# Editing a minibinder against a HIT domain-containing protein

Our target is a HIT domain-containing protein from Bacillota.

Target sequence: MSCKMCDKQKNIKDDPYFIMELETGYVILGWFQRFKGYTVFNCKEHGPELHNLEHSFKIKHLEEMSIVAEAVSNIFKPDKMNYELLGNGCPHIHWHLYPRVKGDTPIVSSVYQLSNEELFDESTRPNEEQREELKEKIKNEIVLLLSR

Starting binder: SLYTPEEKKQIVAAMKRNMSPKHLKKIVASALGRDEDEELSDEELDAALEEIIDNDFFFAIDFMDYVAWPEQ

Predicted structure:
């Protein structure tokens, strides 16, 4: 397949889950909210590997990814952030940022260990009002962190 | 659509291999505003899943990252 993420990014501001644009990436609200505050950070560059990125861009991208995770952490107060850089289906660099809270799974485990039914649980999908509230909170905190 | 018809068929086939019909019907009901108890033919289910792939880009990305890679 051609890179669907590169193509999606041409109109990413129209996606209902789009939060904001940063210098090196796009902040997207995660589609399922079992881990409340789940956020995706898409790299503006395809990559496909983190180590393929131009050095100065890579350093800025990692800083921005960390700022997005910090914003999510400040808002949702997790016990631990989980950072996943996968790309098995889409090799374009994108980060899954999961705020983890004790008891959010039957046993302490990575997101990768969840069953399909647990991960793709429709009861955790935000309605429009919930989605827009989550987006605004995350956006405002990122703006605050960028201003320091 | 960002996906060709062939790409969508491959993703739908992977969804059906990895998720139960009951689970897929819940996804369709939630994403498209349908009744969970609505009986769908195989063709109707396939069409509904393709609509979701077109409309909910980041759902499809999560599926491919965590469940199954599409075939070449």
């Amino acid at each position: 397949m051609s890179c669907k993420m590169c193509d999606k990014q041409k109109n990413i501001k129209d996606d209902p889950y789009f939060i904001m644009e940063l210098e090196t990436g796009y902040v997207i609200l995660g589609w399922f909210q079992r881990f409340k505050g789940y956020t995706v950070f898409n790299c503006k560059e395809h990559g496909p590997e983190l180590h393929n990125l131009e050095h100065s861009f890579k350093i800025k991208h990692l800083e921005e990814m960390s700022i997005v995770a910090e914003a999510v952490s400040n808002i949702f107060k997790p016990d631990k952030m989980n950072y996943e850089l996968l790309g098995n289906g889409c090799p374009h660099i994108h980060w899954h940022l999961y705020p983890r809270v004790k008891g959010d799974t039957p046993i302490v485990s990575s997101v990768y260990q969840l069953s399909n039914e647990e991960l793709f649980d429709e009861s955790t999908r935000p309605n429009e009002e919930q989605r827009e509230e989550l987006k605004e909170k995350i956006k405002n905190e990122i703006v605050l962190l960028l201003s320091r | 659509s960002l996906y060709t018809p062939e790409e969508k068929k491959q993703i739908v086939a992977a969804m059906k291999r990895n998720m139960s019909p009951k689970h897929l019907k819940k996804i369709v009901a939630s994403a498209l505003g349908r009744d969970e108890d609505e009986e769908l033919s195989d063709e109707e289910l396939d069409a509904a899943l393709e609509e979701i792939i077109d409309n909910d880009f980041f759902f499809a990305i999560d599926f491919m990252d965590y469940v199954a890679w599409p075939e070449q």

Every structure and binding outcome here is computed, and none has been measured.

## 1. Y3F, M19F, F58W and Y66K

A quick check on Y3F, M19F, F58W and Y66K together: gain, loss, or wash? A predicted gain, making this mutant the best design so far.

The binder's Trp58 keeps the old phenylalanine's contacts with target Met5, Asp15 and Ile28, adds Lys8, Ile12 and Trp31, and hydrogen-bonds to Asp15. Binder Phe19 reaches beyond target Phe120 to Asn116 and Glu117. Binder Phe3 still touches target Lys4, while binder Lys66 gives up most of tyrosine's contacts. The new rings at 19 and 58 plausibly help, but no edit is isolated.

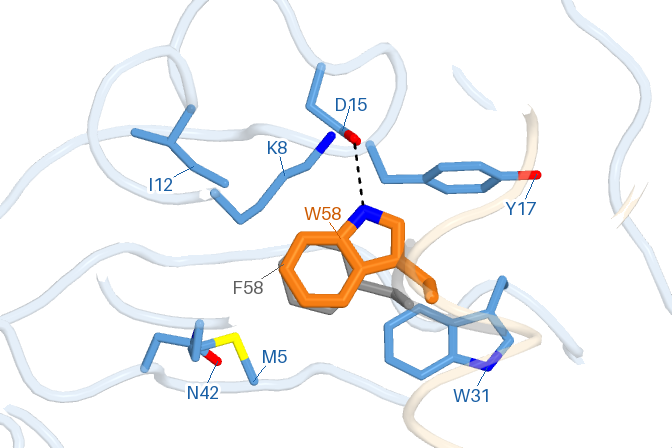
F58W near target Met5, Asp15 and Trp31, with the old side chain gray, the new one orange and target residues blue. Throughout, dashed lines are the polar contacts of just the one model drawn; some don't hold up in repeat predictions, and the text doesn't count them.

## 2. F19N, S30Y, F57K and I61F

Assume we introduce F19N, S30Y, F57K and I61F. Is binding predicted to drop? Yes, sharply, and we discard them.

No reliable pose emerges, so we can only reason from the old contacts. The binder loses the Phe19 ring against target Phe120 and the Phe57 ring against target Lys4, Met5 and Lys8, where another lysine might be repelled.

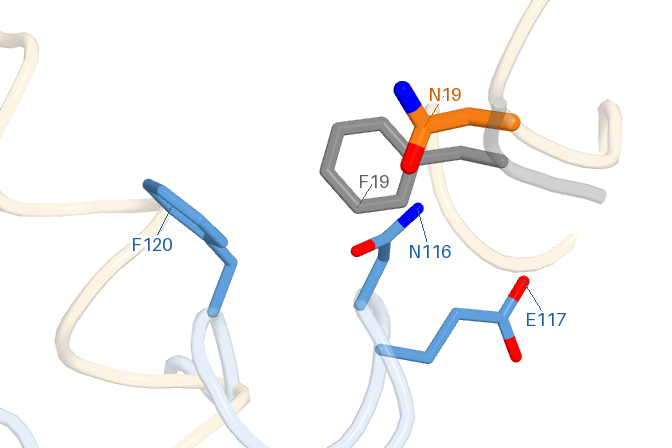
F19N with target Asn116, Glu117 and Phe120.

## 3. S20F and F63W

Are S20F and F63W expected to increase affinity? No; a large decrease is expected, and neither is kept.

This mutant cannot be placed with confidence. Binder Ser20 hydrogen-bonds to target Glu117, which a phenylalanine side chain cannot do, and tryptophan may be too bulky where binder Phe63 meets target Phe120. Either could be responsible.

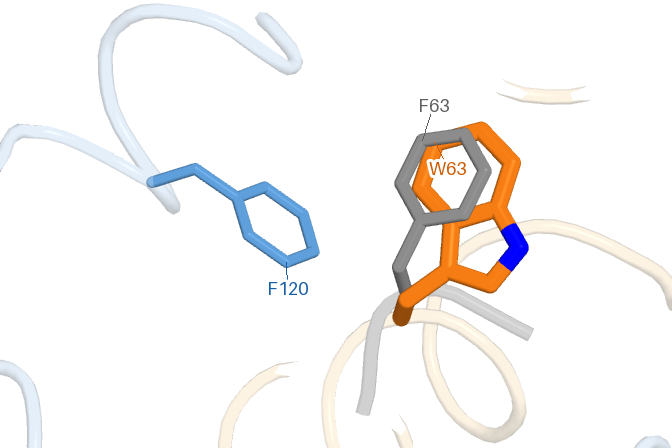
F63W beside target Phe120.

## 4. L2I and F59M

Is predicted binding diminished in the mutant with L2I and F59M? No, it is about level, and the best design so far stands.

Binder Met59 lies against target Phe32 and Phe120, as phenylalanine does, and binder Ile2 stays beside target Lys4 and Lys8. Both sites seem to accept another hydrophobic side chain.

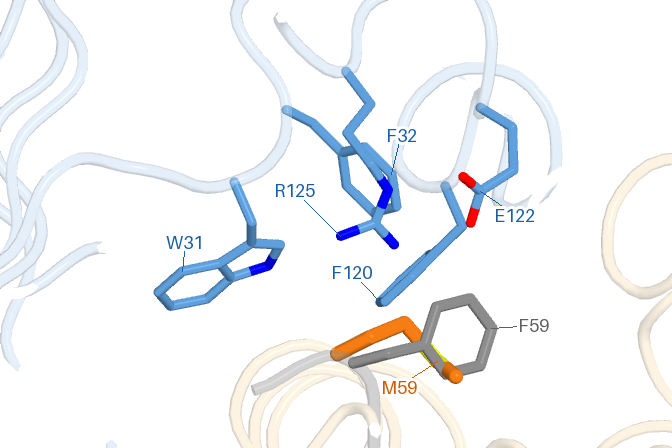
F59M near target Trp31, Phe32 and Phe120.

## 5. L2G and F3Y

How would L2G and F3Y change the interaction? They are predicted to weaken it, so both are dropped.

Binder Leu2 rests on target Lys8 and makes a backbone hydrogen bond to target Lys4, whereas glycine only grazes Lys4. Either ring at binder position 3 touches that same lysine, so losing leucine is the more visible explanation, though unproven.

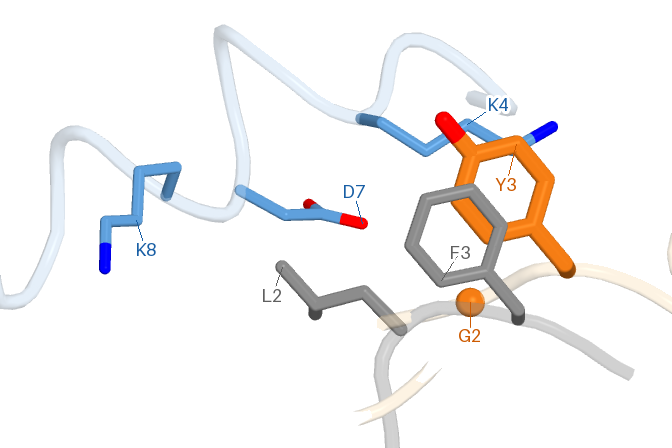
L2G and F3Y with target Lys4, Asp7 and Lys8.

## 6. A68G

Now A68G alone: gain, loss, or wash? A computed gain, and we carry it forward.

Neither residue at this loop position steadily touches the target. Nearby, binder Lys66 trades its hydrogen bond to target Tyr98 for one to Asn116 and reaches target Leu119. Binder Asn18 also bonds to target Asn116, while binder Asp65 loses its bond to target His94. Glycine's flexibility may let the end of the fourth helix settle differently.

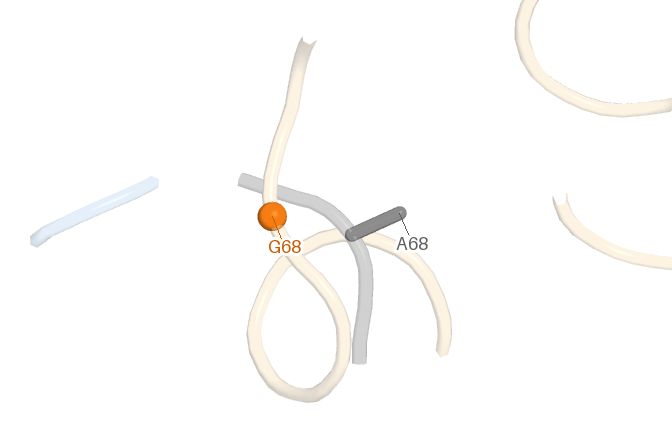
A68G, with no target residue close enough to draw.

## 7. K25M and D62H

Should we expect K25M and D62H to increase affinity? Yes, an increase is expected, and this becomes the best design so far.

Binder Asp62 touches target Trp31 and Phe120. Histidine retains both, adds target Tyr38 and His96, and hydrogen-bonds to target Trp31 and Tyr98. A polar ring plausibly suits this aromatic pocket better than a carboxylate, which is costly to bury. Binder position 25 has no lasting contact either way, although its contribution cannot be excluded.

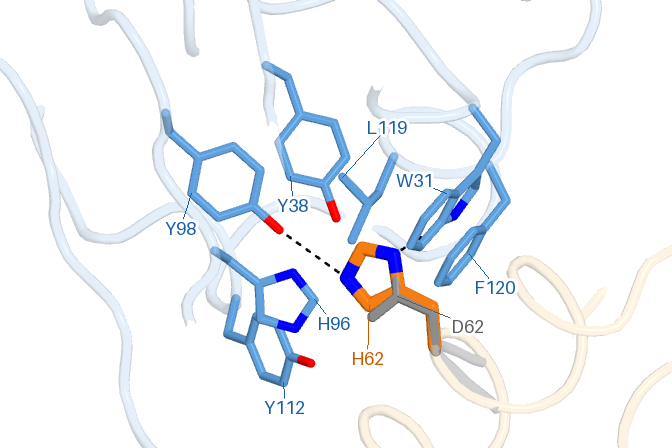
D62H among target Trp31, Tyr38, His96, Tyr98 and Phe120.

## 8. F19M, W58F, H62D and K66Y

Is modelled binding diminished with F19M, W58F, H62D and K66Y? Yes, greatly, and the mutant is set aside.

Each edit restores a starting residue. Binder Met19 loses target Asn116, binder Phe58 loses target Trp31 and the bond to Asp15, and binder Asp62 bonds to target Tyr38 instead of Trp31 and Tyr98. Binder Tyr66 regains bonds to target Glu84 and Tyr98, apparently without compensating. This supports the replaced residues as a group.

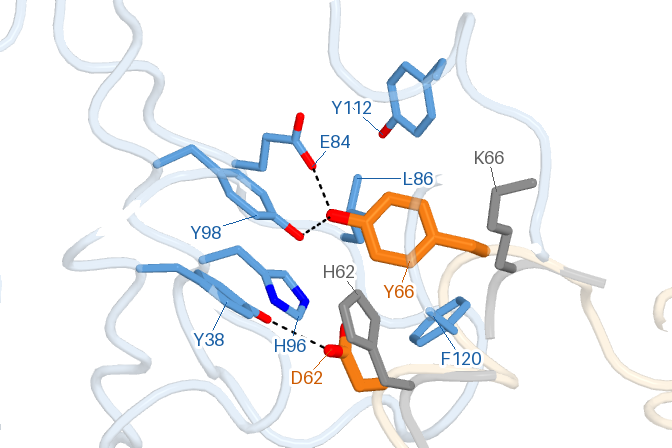
K66Y and H62D with target Tyr38, Glu84, Tyr98 and Phe120.

## 9. A31V and W69F

What would A31V and W69F do to the interaction? The prediction is that they weaken it, so neither stays.

Binder Val31 only brushes target Glu122 and Arg125, and binder Phe69 sits against target Gly89 more fully than tryptophan. Meanwhile, binder Asp65 loses that glycine, and binder Leu2 loses its backbone bond to target Lys4. These indirect losses may outweigh the added packing.

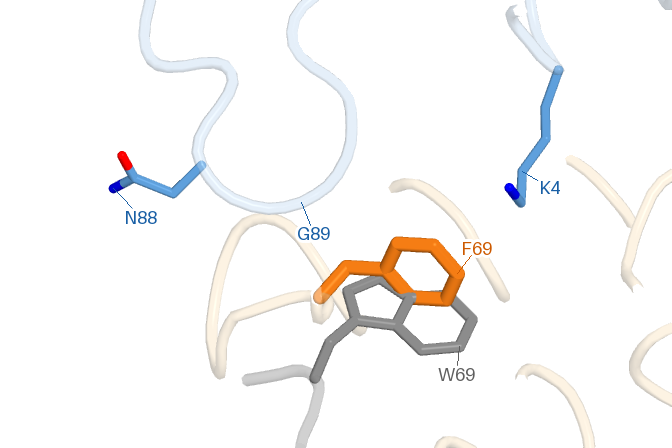
W69F with target Lys4, Asn88 and Gly89.

## 10. I52V and W69F

And I52V paired with W69F: gain, loss, or wash? A large predicted loss, and we keep neither.

Binder position 52 has no steady target contact, and either ring at 69 merely skims target Gly89, so the contacts do not explain a loss this size. Valine might loosen the binder's own fold. Both mutants containing W69F fare worse, but neither isolates it.

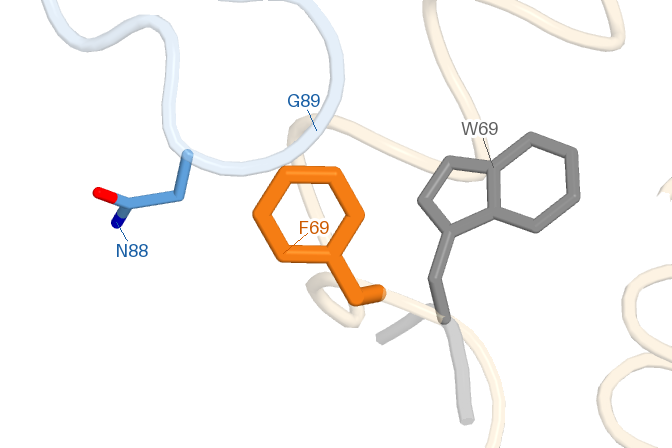
W69F beside target Asn88 and Gly89.

## 11. L2M, S20D, H23L and F57Y

Suppose we make L2M, S20D, H23L and F57Y. Is binding predicted to drop? Yes, steeply, and all are discarded.

Without a trustworthy pose, explanations are tentative. Binder Asp20 would bring a negative charge beside target Glu117, and binder Leu23 could not reproduce histidine's hydrogen bond to the backbone of target Phe120.

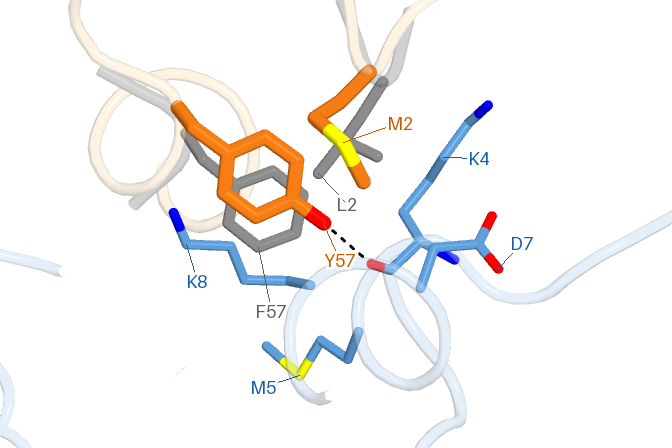
F57Y and L2M with target Lys4, Met5, Asp7 and Lys8.

## 12. P21R and P70T

Are P21R and P70T expected to raise affinity? No; a decrease is expected, so the prolines stay.

Neither position has a stable target contact before or after, yet binder Asp65 loses its hold on target Gly89 and Cys90. Proline restricts the backbone, so these residues may help position their neighbours.

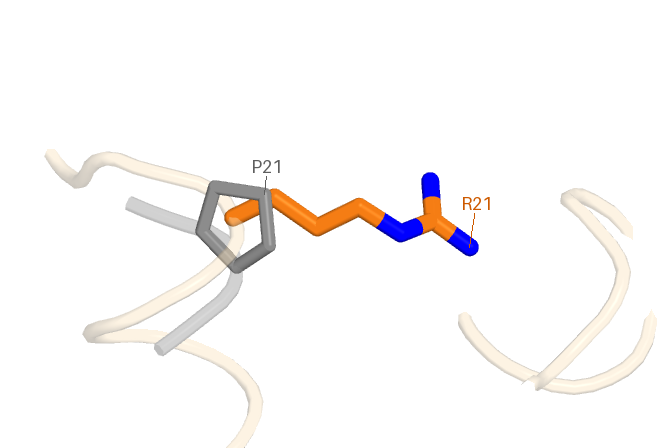
P21R, with no target residue near enough to show.

## 13. S30G

Is computed binding diminished in the S30G mutant? Yes, it is, and serine stays.

Binder Ser30 touches and hydrogen-bonds to target Glu122, which glycine scarcely reaches. With only one edit, the missing hydroxyl is a likely cause, although glycine may also destabilize the second helix.

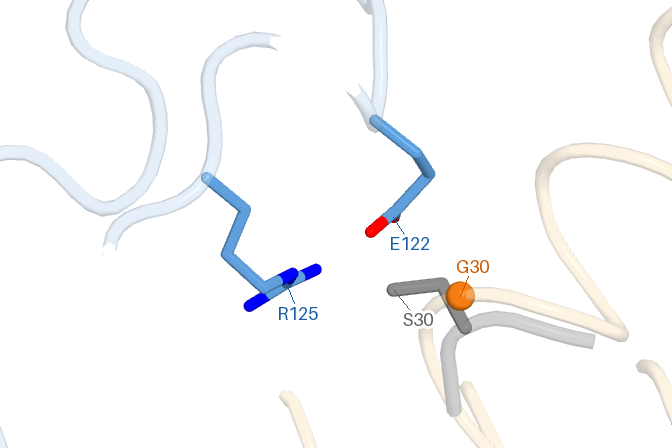
S30G near target Glu122 and Arg125.

## 14. F3Y, F19I, I27L and I61L

How would F3Y, F19I, I27L and I61L change the interaction? They would weaken it, as modelled, and are not retained.

Binder Leu27 gains packing on target Glu122, as does binder Leu61 on target Met5, Cys90 and His94. However, binder Ile19 loses target Phe120 and hardly reaches Asn116 or Glu117, and binder Ser20 loses a bond to target Glu117. Removing the ring at 19 may cost more than the leucines add.

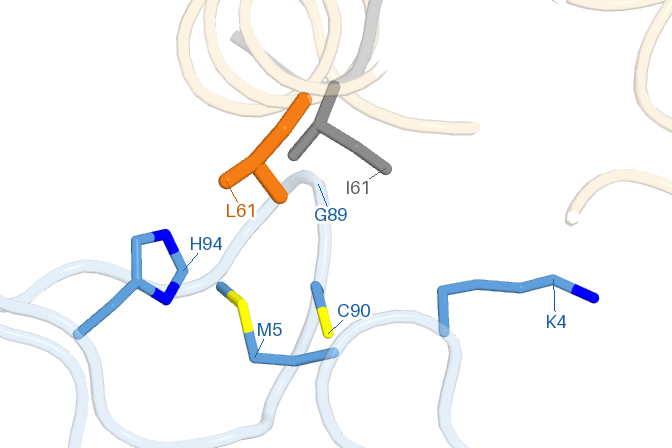
I61L among target Met5, Cys90 and His94.

## 15. F19Y, S20T, I61P and D65E

Take F19Y, S20T, I61P and D65E: gain, loss, or wash? A heavy predicted loss, leaving the best design so far unchanged.

No dependable arrangement of the complex appears. Binder Pro61 is a natural suspect, since proline could disrupt the helix carrying Trp58 and His62, but the other edits may contribute.

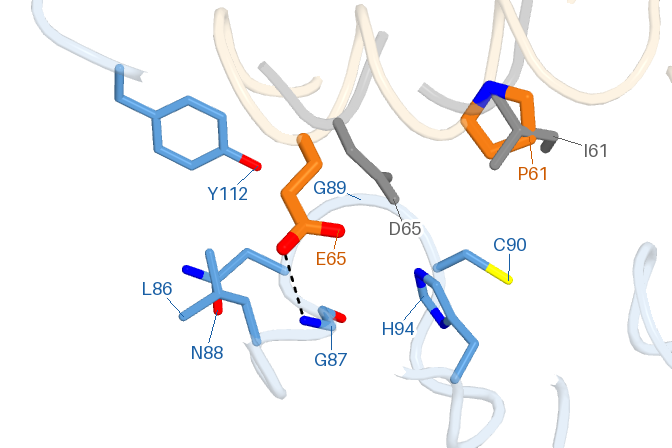
D65E and I61P near target Gly89, Cys90 and His94.

## 16. S20N, I27K, D65E and K66R

Assume S20N, I27K, D65E and K66R are introduced. Is binding predicted to drop? No, it is predicted to stay roughly level, and the edits are not adopted.

Binder Asn20 preserves the bonds to target Glu117, and binder Arg66 those to target Leu114 and Asn116. Binder Glu65 moves to target His94. Binder Lys27 forms a salt bridge with target Glu122 but approaches the target's positive Arg125, so gains and costs may cancel.

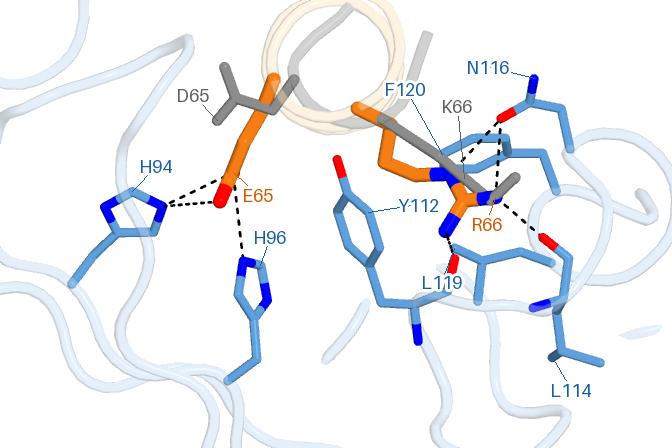
K66R and D65E with target His94, Tyr112, Leu114 and Asn116.

## What does this target want?

The overall best is mutant 7, carrying Y3F, M19F, K25M, F58W, D62H, Y66K and A68G. It is predicted to bind far better than the start, with a confidently modelled interface.

Final binder: SLFTPEEKKQIVAAMKRNFSPKHLMKIVASALGRDEDEELSDEELDAALEEIIDNDFWFAIHFMDKVGWPEQ

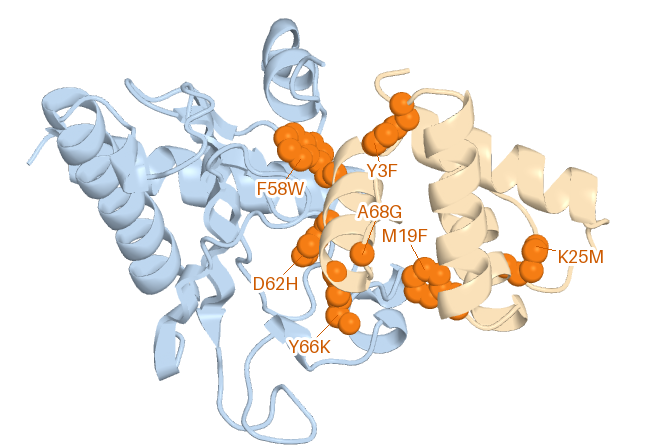
The final complex, with the target pale blue, the binder pale orange and side chains that differ from the start as orange spheres.

The predictions favor a fourth helix rich in rings: Phe57 against target Lys4, Met5 and Lys8, Trp58 bonding to target Asp15, His62 between target Trp31 and Tyr98, and Phe59 and Phe63 on target Phe120. Methionine also seems acceptable at 59.

Elsewhere on the binder, they favor a hydrophobic residue at 2, phenylalanine at 19, small neutral hydrogen-bonding side chains at 20 and 30 facing the target's glutamates, a long basic side chain at 66, and glycine at 68.

They disfavor glycine at 30 and, less certainly because those edits come in groups, losing the ring at 19 or 57, bulk or negative charge at 20, proline within the fourth helix, and replacing binder Pro21, Trp69 or Pro70.